# Nanobody mutants against emfourin

The target is emfourin, a protealysin inhibitor from an unclassified Streptomyces.

Target sequence: MDITVIRTGGQGGRPRRATLTTSDPEMADLARRAVAEGHGTPPVGGPEGFSYEITVDDAAVYCADPRLTTAQAHLITEVFQQAG

Starting nanobody, numbered sequentially like the target: QVQLVESGGGPVEAGGSLRLSCAASGRISDDYVFAWFRQAPGKEREFLSVLLWKYGSMSIADSVKGRFTMSRDPAKITVYLQMNGLKPEDTAVYYCAAADPSGNVRLDNADDWKDWGQGTQVTVSS

Modelled complex:
Amino acid sequence: MDITVIRTGGQGGRPRRATLTTSDPEMADLARRAVAEGHGTPPVGGPEGFSYEITVDDAAVYCADPRLTTAQAHLITEVFQQAG
Amino acid sequence: QVQLVESGGGPVEAGGSLRLSCAASGRISDDYVFAWFRQAPGKEREFLSVLLWKYGSMSIADSVKGRFTMSRDPAKITVYLQMNGLKPEDTAVYYCAAADPSGNVRLDNADDWKDWGQGTQVTVSS
């Protein structure tokens, strides 16, 4: 399973990207729960928050601050922590 | 099954600072999520911040960004809200909330959070 997170927005402007390849069943479950609440197109977020594109294998969904779910917040953080 | 107890509220002058604490007890797994909300008189609960316990990472709502910071002390199983540059419009009851990882809580939606403290009053005079 390949998980890519692209973070855009905020005050600094530079996008950040991280990709995690994993066979961990718990990461797979977390990714599935995060995608289930994702949008098919980028949502309108808060004016100063980040926007995220989460791609699991070949399927992309979108979410944005402050309207993340707990699974989305965990997945985004874990991908950036593990992938660097 | 998680008990939350807020403290540290009180009166403060505009421009001042306060640090709120939320002590957690009960069964808490590493992947719990903690949040601060506030409720001004006659208003809905407003999301302020969230902290992921496992990582110690936090996010702050835009309305208080640059003034408020959320943090944790793992030894005391406690989260904090540091509030600087306080304004009269910050007057509210401040609530701590927690979510276990089995739910998929929408972070800014107070109705999704199930574990709440009793709240602590912050009153900012001009």

Nothing here rests on binding measurements; the structures and outcomes are all predictions.

## CDR3 near the target's Arg67 and Arg33

The first mutant, Asp108Glu in the binder's CDR3, was predicted to be neutral relative to the starting design, which served as the baseline. Asp108 lay against the target's Arg67 and formed a salt bridge with it. Glutamate, with the same charge and one more methylene, kept both interactions, although the backbone hydrogen bond from the binder's Gly103 to the target's Thr70 was lost. The extra reach apparently offered no net advantage, and Asp108 stayed.

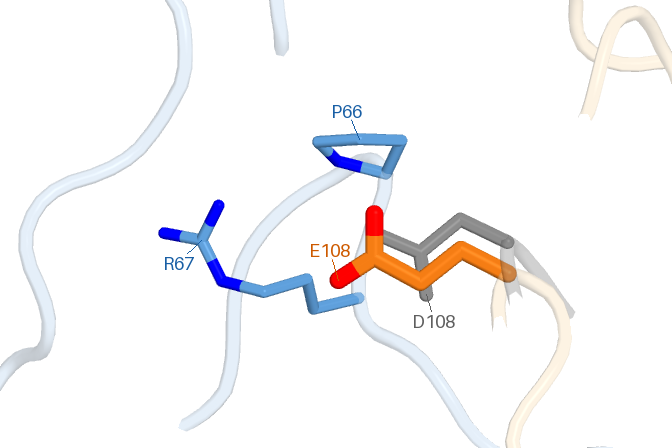
Asp108Glu beside the target's Pro66 and Arg67, with the old side chain in gray, the new one in orange and target residues in blue. Each close-up shows one of several predicted models, with close polar atoms joined by dashes; some don't hold up in repeat predictions, and the text doesn't count them.

With Ser102Asp, also in CDR3, computed binding was essentially unchanged. Neither the serine nor the aspartate made a persistent contact with emfourin, so the added negative charge probably had no partner to attract or repel. The mutation was not kept.

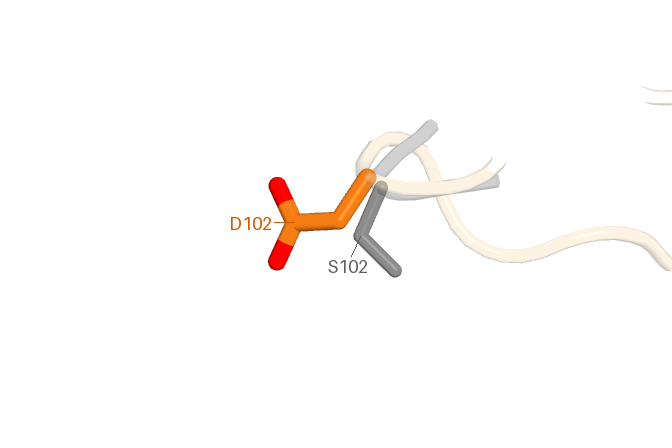
Ser102Asp, with no target residue near enough to be drawn.

## CDR2 and CDR3 along the helix starting at Thr70

Combining Leu52Tyr in CDR2 with Asn104Asp in CDR3 was computed to be strongly unfavorable. In the baseline, Leu52 rested on the target's Ala73, His74 and Thr77. Asn104 lay against the target's Thr69 and hydrogen-bonded to it, as well as to the backbones of Arg33 and Ala71. The mutant could not be placed reliably, so its contacts were unknown.

Tyrosine may have been too bulky for the leucine's spot on the helix. Aspartate, unlike asparagine, cannot donate a hydrogen bond from its side chain, and it would be poorly suited to any backbone carbonyls nearby. Either mutation could have caused the loss, and both were discarded.

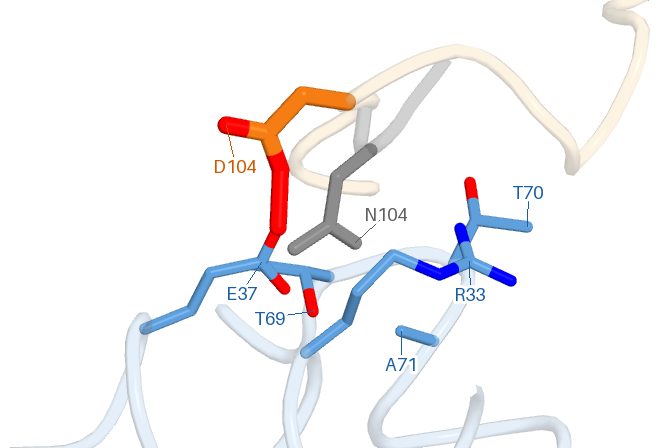
Asn104Asp among the target's Arg33, Glu37, Thr69, Thr70 and Ala71.

The CDR2 double mutant Tyr55Leu and Ser57Gly was expected to be a weaker binder than the baseline. Tyr55 had covered the target's Thr77 and Gln81 and hydrogen-bonded to Glu78, whereas Ser57 only grazed Thr77. No dependable model of the new complex emerged. Leucine lacks both the flat ring and the hydroxyl of tyrosine, and glycine may have loosened the loop, but the two effects could not be separated. Neither mutation was retained.

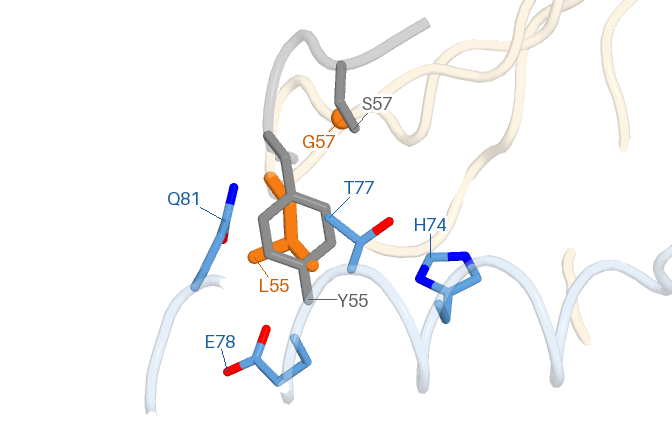
Tyr55Leu and Ser57Gly, shown with the target's His74, Thr77, Glu78 and Gln81.

Tyr55Trp, made alone, was predicted to diminish binding sharply. It too left the binder's position on the target uncertain. Tryptophan is aromatic, but it is wider than tyrosine and has no hydroxyl to offer the target's Glu78. The likely lesson was that this site depended on the particular shape and polar tip of tyrosine, which remained in the baseline.

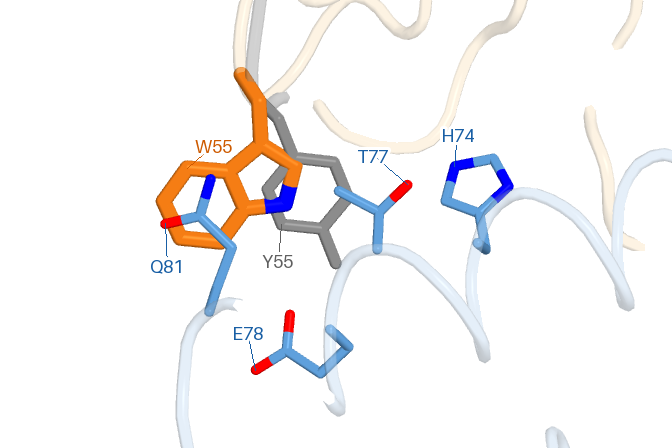
Tyr55Trp laid onto the earlier design's pose, beside the target's His74, Thr77, Glu78 and Gln81.

## CDR1 and CDR3 around His74 and Thr70

Computed binding went up when Asp31Leu in CDR1 was paired with Gly103Leu in CDR3. Asp31 had engaged the target's His74 only through a backbone hydrogen bond. Leu31 preserved that bond and also laid its side chain against the histidine. At binder position 103, glycine and leucine made the same backbone hydrogen bond to the target's Thr70.

The new nonpolar contact with His74 was the most visible explanation, though Leu103 might have helped by restricting a flexible loop. Since neither was tested alone, the credit belonged to the pair, and this mutant became the baseline.

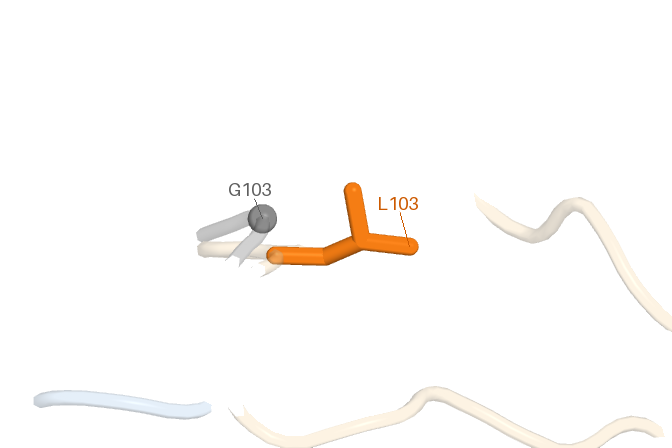
Gly103Leu, with no target residue lying close enough to appear.

On that new baseline, Leu103Trp was predicted to be deleterious. Tryptophan kept the backbone hydrogen bond to the target's Thr70 and gained no contact of its own. Next door, the binder's Asn104 lost its hydrogen bond to the backbone of the target's Arg33. This suggested that the large ring disturbed the loop without giving anything in return. Leu103 was kept.

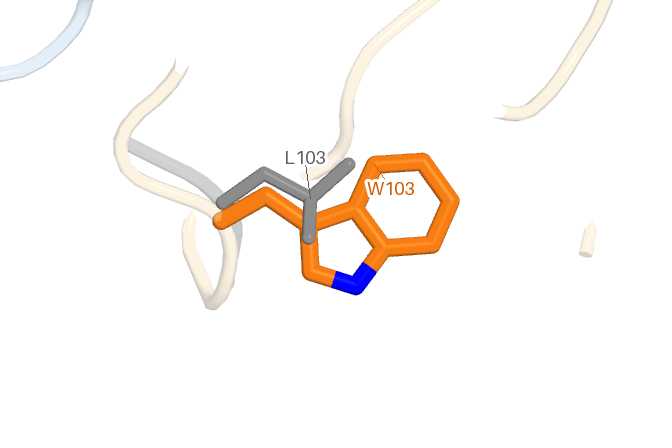
Leu103Trp, shown without target residues because none is close enough.

## The start of CDR3 and positions in the other loops

Ala99Tyr was expected to give a much weaker binder. The small CDR3 alanine made only marginal contact with the target's Thr70, and the tyrosine mutant had no trustworthy bound structure. A light contact need not mean there is room to fill: an aromatic ring here may have crowded Thr70 or the binder's own loop. The baseline kept its alanine.

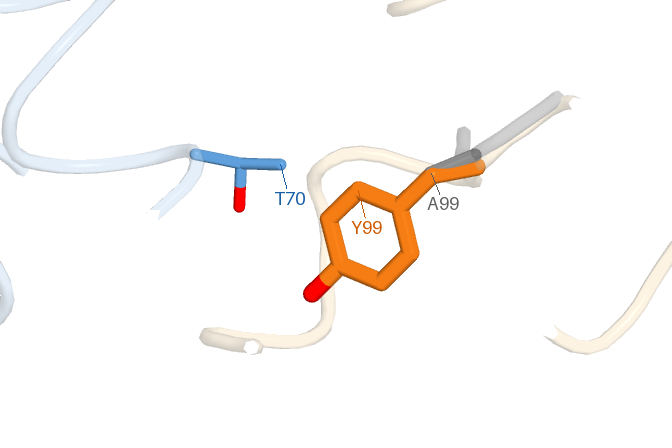
Ala99Tyr next to the target's Thr70.

Computed binding also fell steeply with Pro101Phe. In the baseline this CDR3 proline just brushed the target's Arg33, to which its backbone had been hydrogen-bonded in the starting design. The mutant's binding mode could not be established. Proline restricts the backbone, so it may have mattered mainly for holding CDR3 in shape, although the bulk of phenylalanine could also have been to blame. The mutation was dropped.

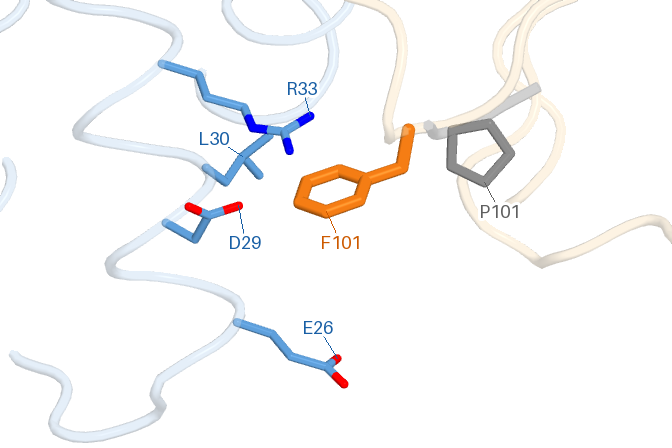
Pro101Phe with the target's Glu26, Asp29, Leu30 and Arg33.

The mutant carrying Tyr55Leu and Pro101Val was computed to be highly unfavorable. It gave up a tyrosine that now lay across the target's Thr77, Glu78 and Gln81 and still hydrogen-bonded to Glu78, along with the proline near Arg33. No reliable complex was obtained. Valine is far smaller than phenylalanine, which would fit a need for proline itself, but the missing tyrosine could also have explained the result. Both mutations were set aside.

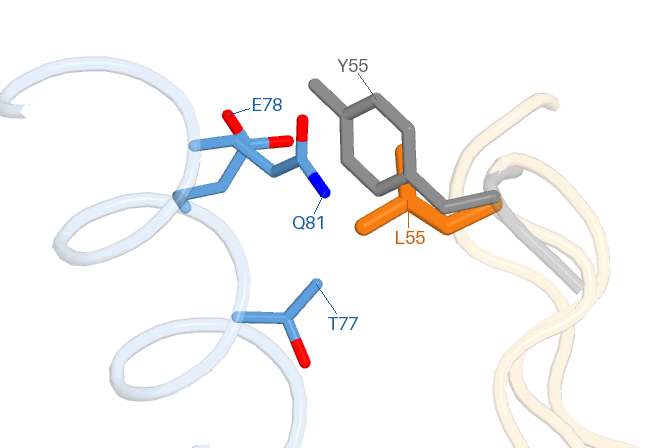
Tyr55Leu superimposed on the earlier design's pose, with the target's Thr77, Glu78 and Gln81.

Ser59Gln in CDR2 together with Pro101Thr was predicted to diminish binding greatly. Ser59 had no lasting contact with the target, Pro101 had only its slight one with Arg33, and the mutant could not be positioned with any certainty. The glutamine's share in the loss was unknown. Still, aromatic, aliphatic and polar replacements for Pro101 had now all appeared in poor mutants, consistent with a structural role for the proline. The baseline did not change.

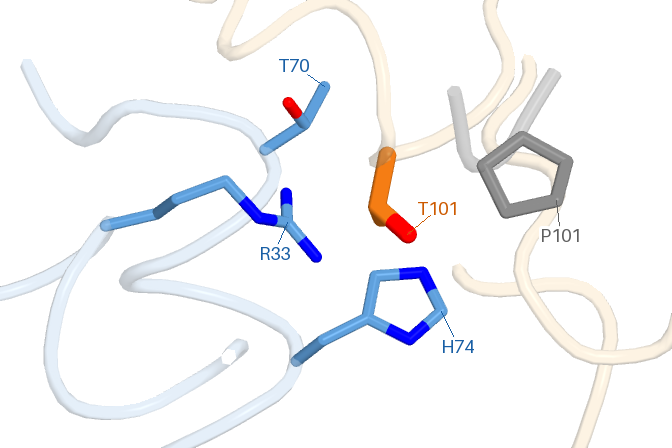
Pro101Thr in the neighborhood of the target's Arg33, Thr70 and His74.

For Leu31Val in CDR1 with Arg106Gln in CDR3, computed binding went down by a wide margin. Leu31 had met the target's His74 with both backbone and side chain, while Arg106 made glancing contact with the target's Leu68 and Thr69. The mutant's contacts could not be determined. The shorter valine may have failed to reach the histidine, or the arginine may have supported CDR3 in a way its few target contacts did not reveal. Neither mutation was carried forward.

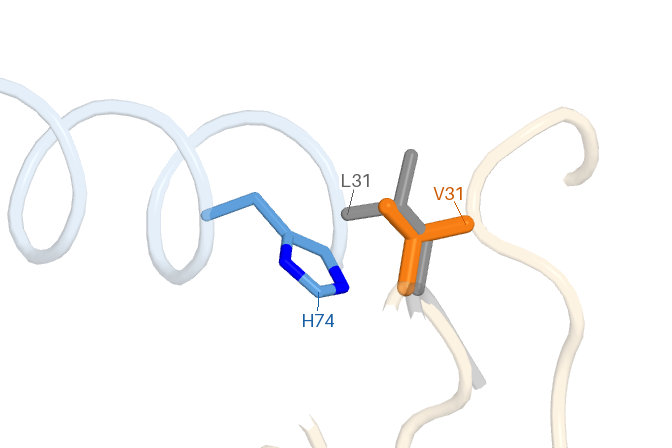
Leu31Val alongside the target's His74.

## CDR3 by the Pro66 to Thr69 loop and Arg33

Leu107Ile was predicted to boost binding. Both residues formed a main-chain hydrogen bond with the backbone of the target's Leu68, and both sat against Leu68, Thr69 and Thr70. The contacts therefore did not explain the gain. Isoleucine branches next to the backbone and favors extended conformations, which might have suited this strand-like pairing. The mutant became the new baseline.

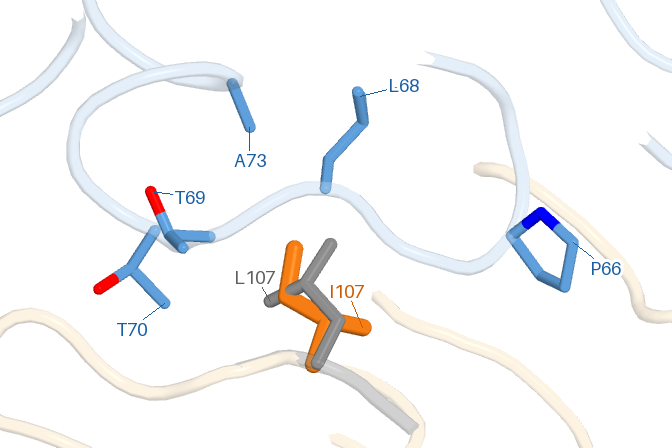
Leu107Ile with the target's Pro66, Leu68, Thr69, Thr70 and Ala73.

The effect of Ser102Ala was computed to be about neutral. Serine and alanine each came only fleetingly into contact with the target's Arg33. Taken with the earlier aspartate, this implied that the serine hydroxyl contributed little and that the position accepted several small side chains. Ser102 was left in place.

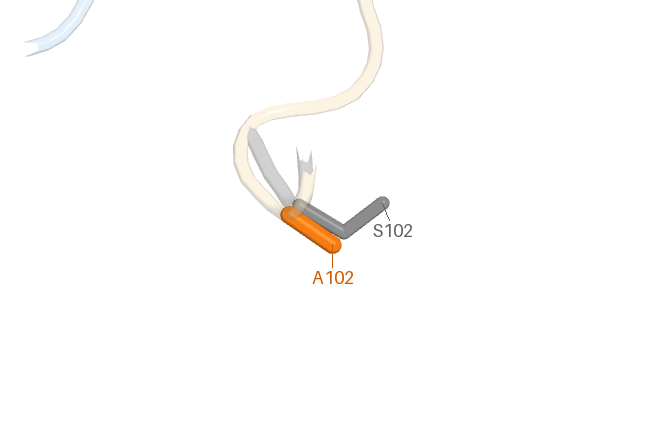
Ser102Ala, with no target residue within drawing range.

Asp108Ile was expected to make a stronger binder. The aspartate's salt bridge to the target's Arg67 disappeared, but isoleucine still lay against that arginine and also reached Pro66. An exposed salt bridge often yields little, because both charges must shed water to form it. Covering the proline ring and the aliphatic part of the arginine was plausibly worth more, which would also fit the lack of gain from glutamate. Ile108 entered the baseline.

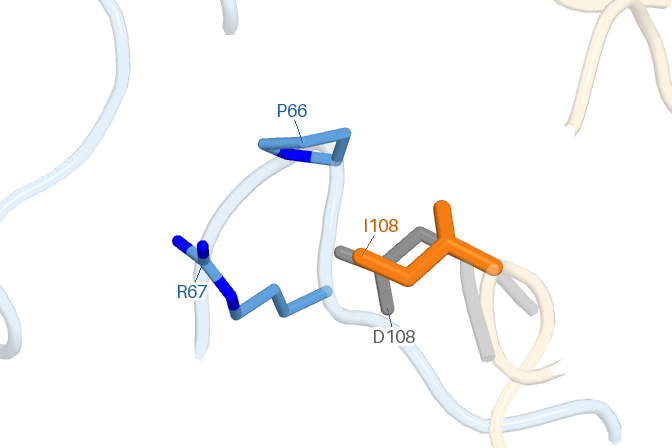
Asp108Ile against the target's Pro66 and Arg67.

Ile108Val was computed to be unfavorable against that baseline. Valine touched the same target residues, Pro66 and Arg67, so no partner was lost outright. With one carbon fewer, it probably covered them less fully, suggesting that size mattered here as well as nonpolar character. Isoleucine was retained.

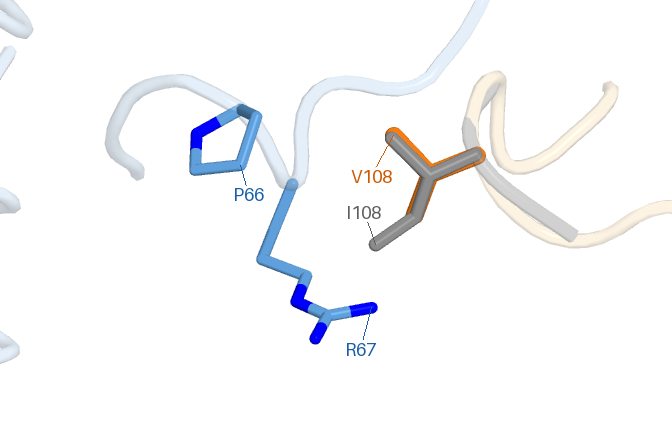
Ile108Val beside the target's Pro66 and Arg67.

## The whole interface

The best design carried Asp31Leu, Gly103Leu, Leu107Ile and Asp108Ile. It was predicted to be a much stronger binder than the starting nanobody, and its interface was modelled with moderate confidence.

Its sequence: QVQLVESGGGPVEAGGSLRLSCAASGRISDLYVFAWFRQAPGKEREFLSVLLWKYGSMSIADSVKGRFTMSRDPAKITVYLQMNGLKPEDTAVYYCAAADPSLNVRIINADDWKDWGQGTQVTVSS

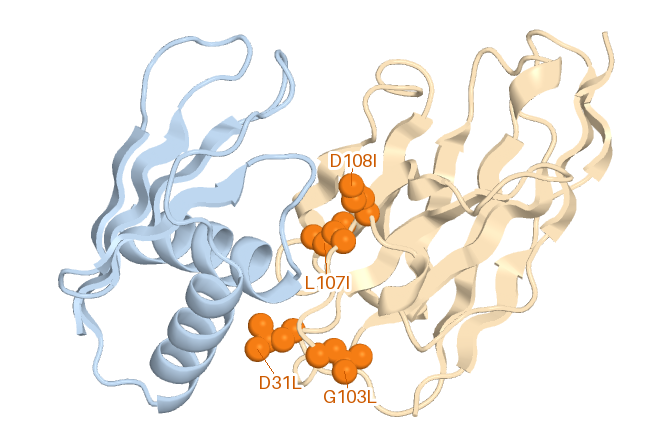
The complete final complex, with the target in pale blue, the binder in pale orange and the side chains that differ from the start as orange spheres.

The predictions favored a binder that follows emfourin's Pro66 to Thr69 loop and the helix after it. Along the loop they preferred isoleucine at binder positions 107 and 108, the first pairing with the backbone of the target's Leu68 and the second covering Pro66 and Arg67. Nonpolar coverage there was favored over a salt bridge. At the start of the helix, the backbones of the binder's Leu103 and Val105 held the target's Thr70, while Asn104 hydrogen-bonded to Thr69 and the backbones of Arg33 and Ala71. That polar network appeared worth preserving.

Further along the helix, the models favored nonpolar side chains around the target's His74, supplied by the binder's Leu31, Val33 and Leu52, and a tyrosine at position 55 to span Thr77 to Gln81 and hydrogen-bond to Glu78. In the final model the binder's Lys54 also formed a salt bridge with Glu78, and its Asp62 sat near the like-charged Glu48 of the target, though neither position was tested.

The predictions argued against replacing the binder's Tyr55 or Pro101, shortening Ile108 to valine, or putting large aromatic residues at positions 99 and 103. Position 102 tolerated serine, alanine and aspartate about equally.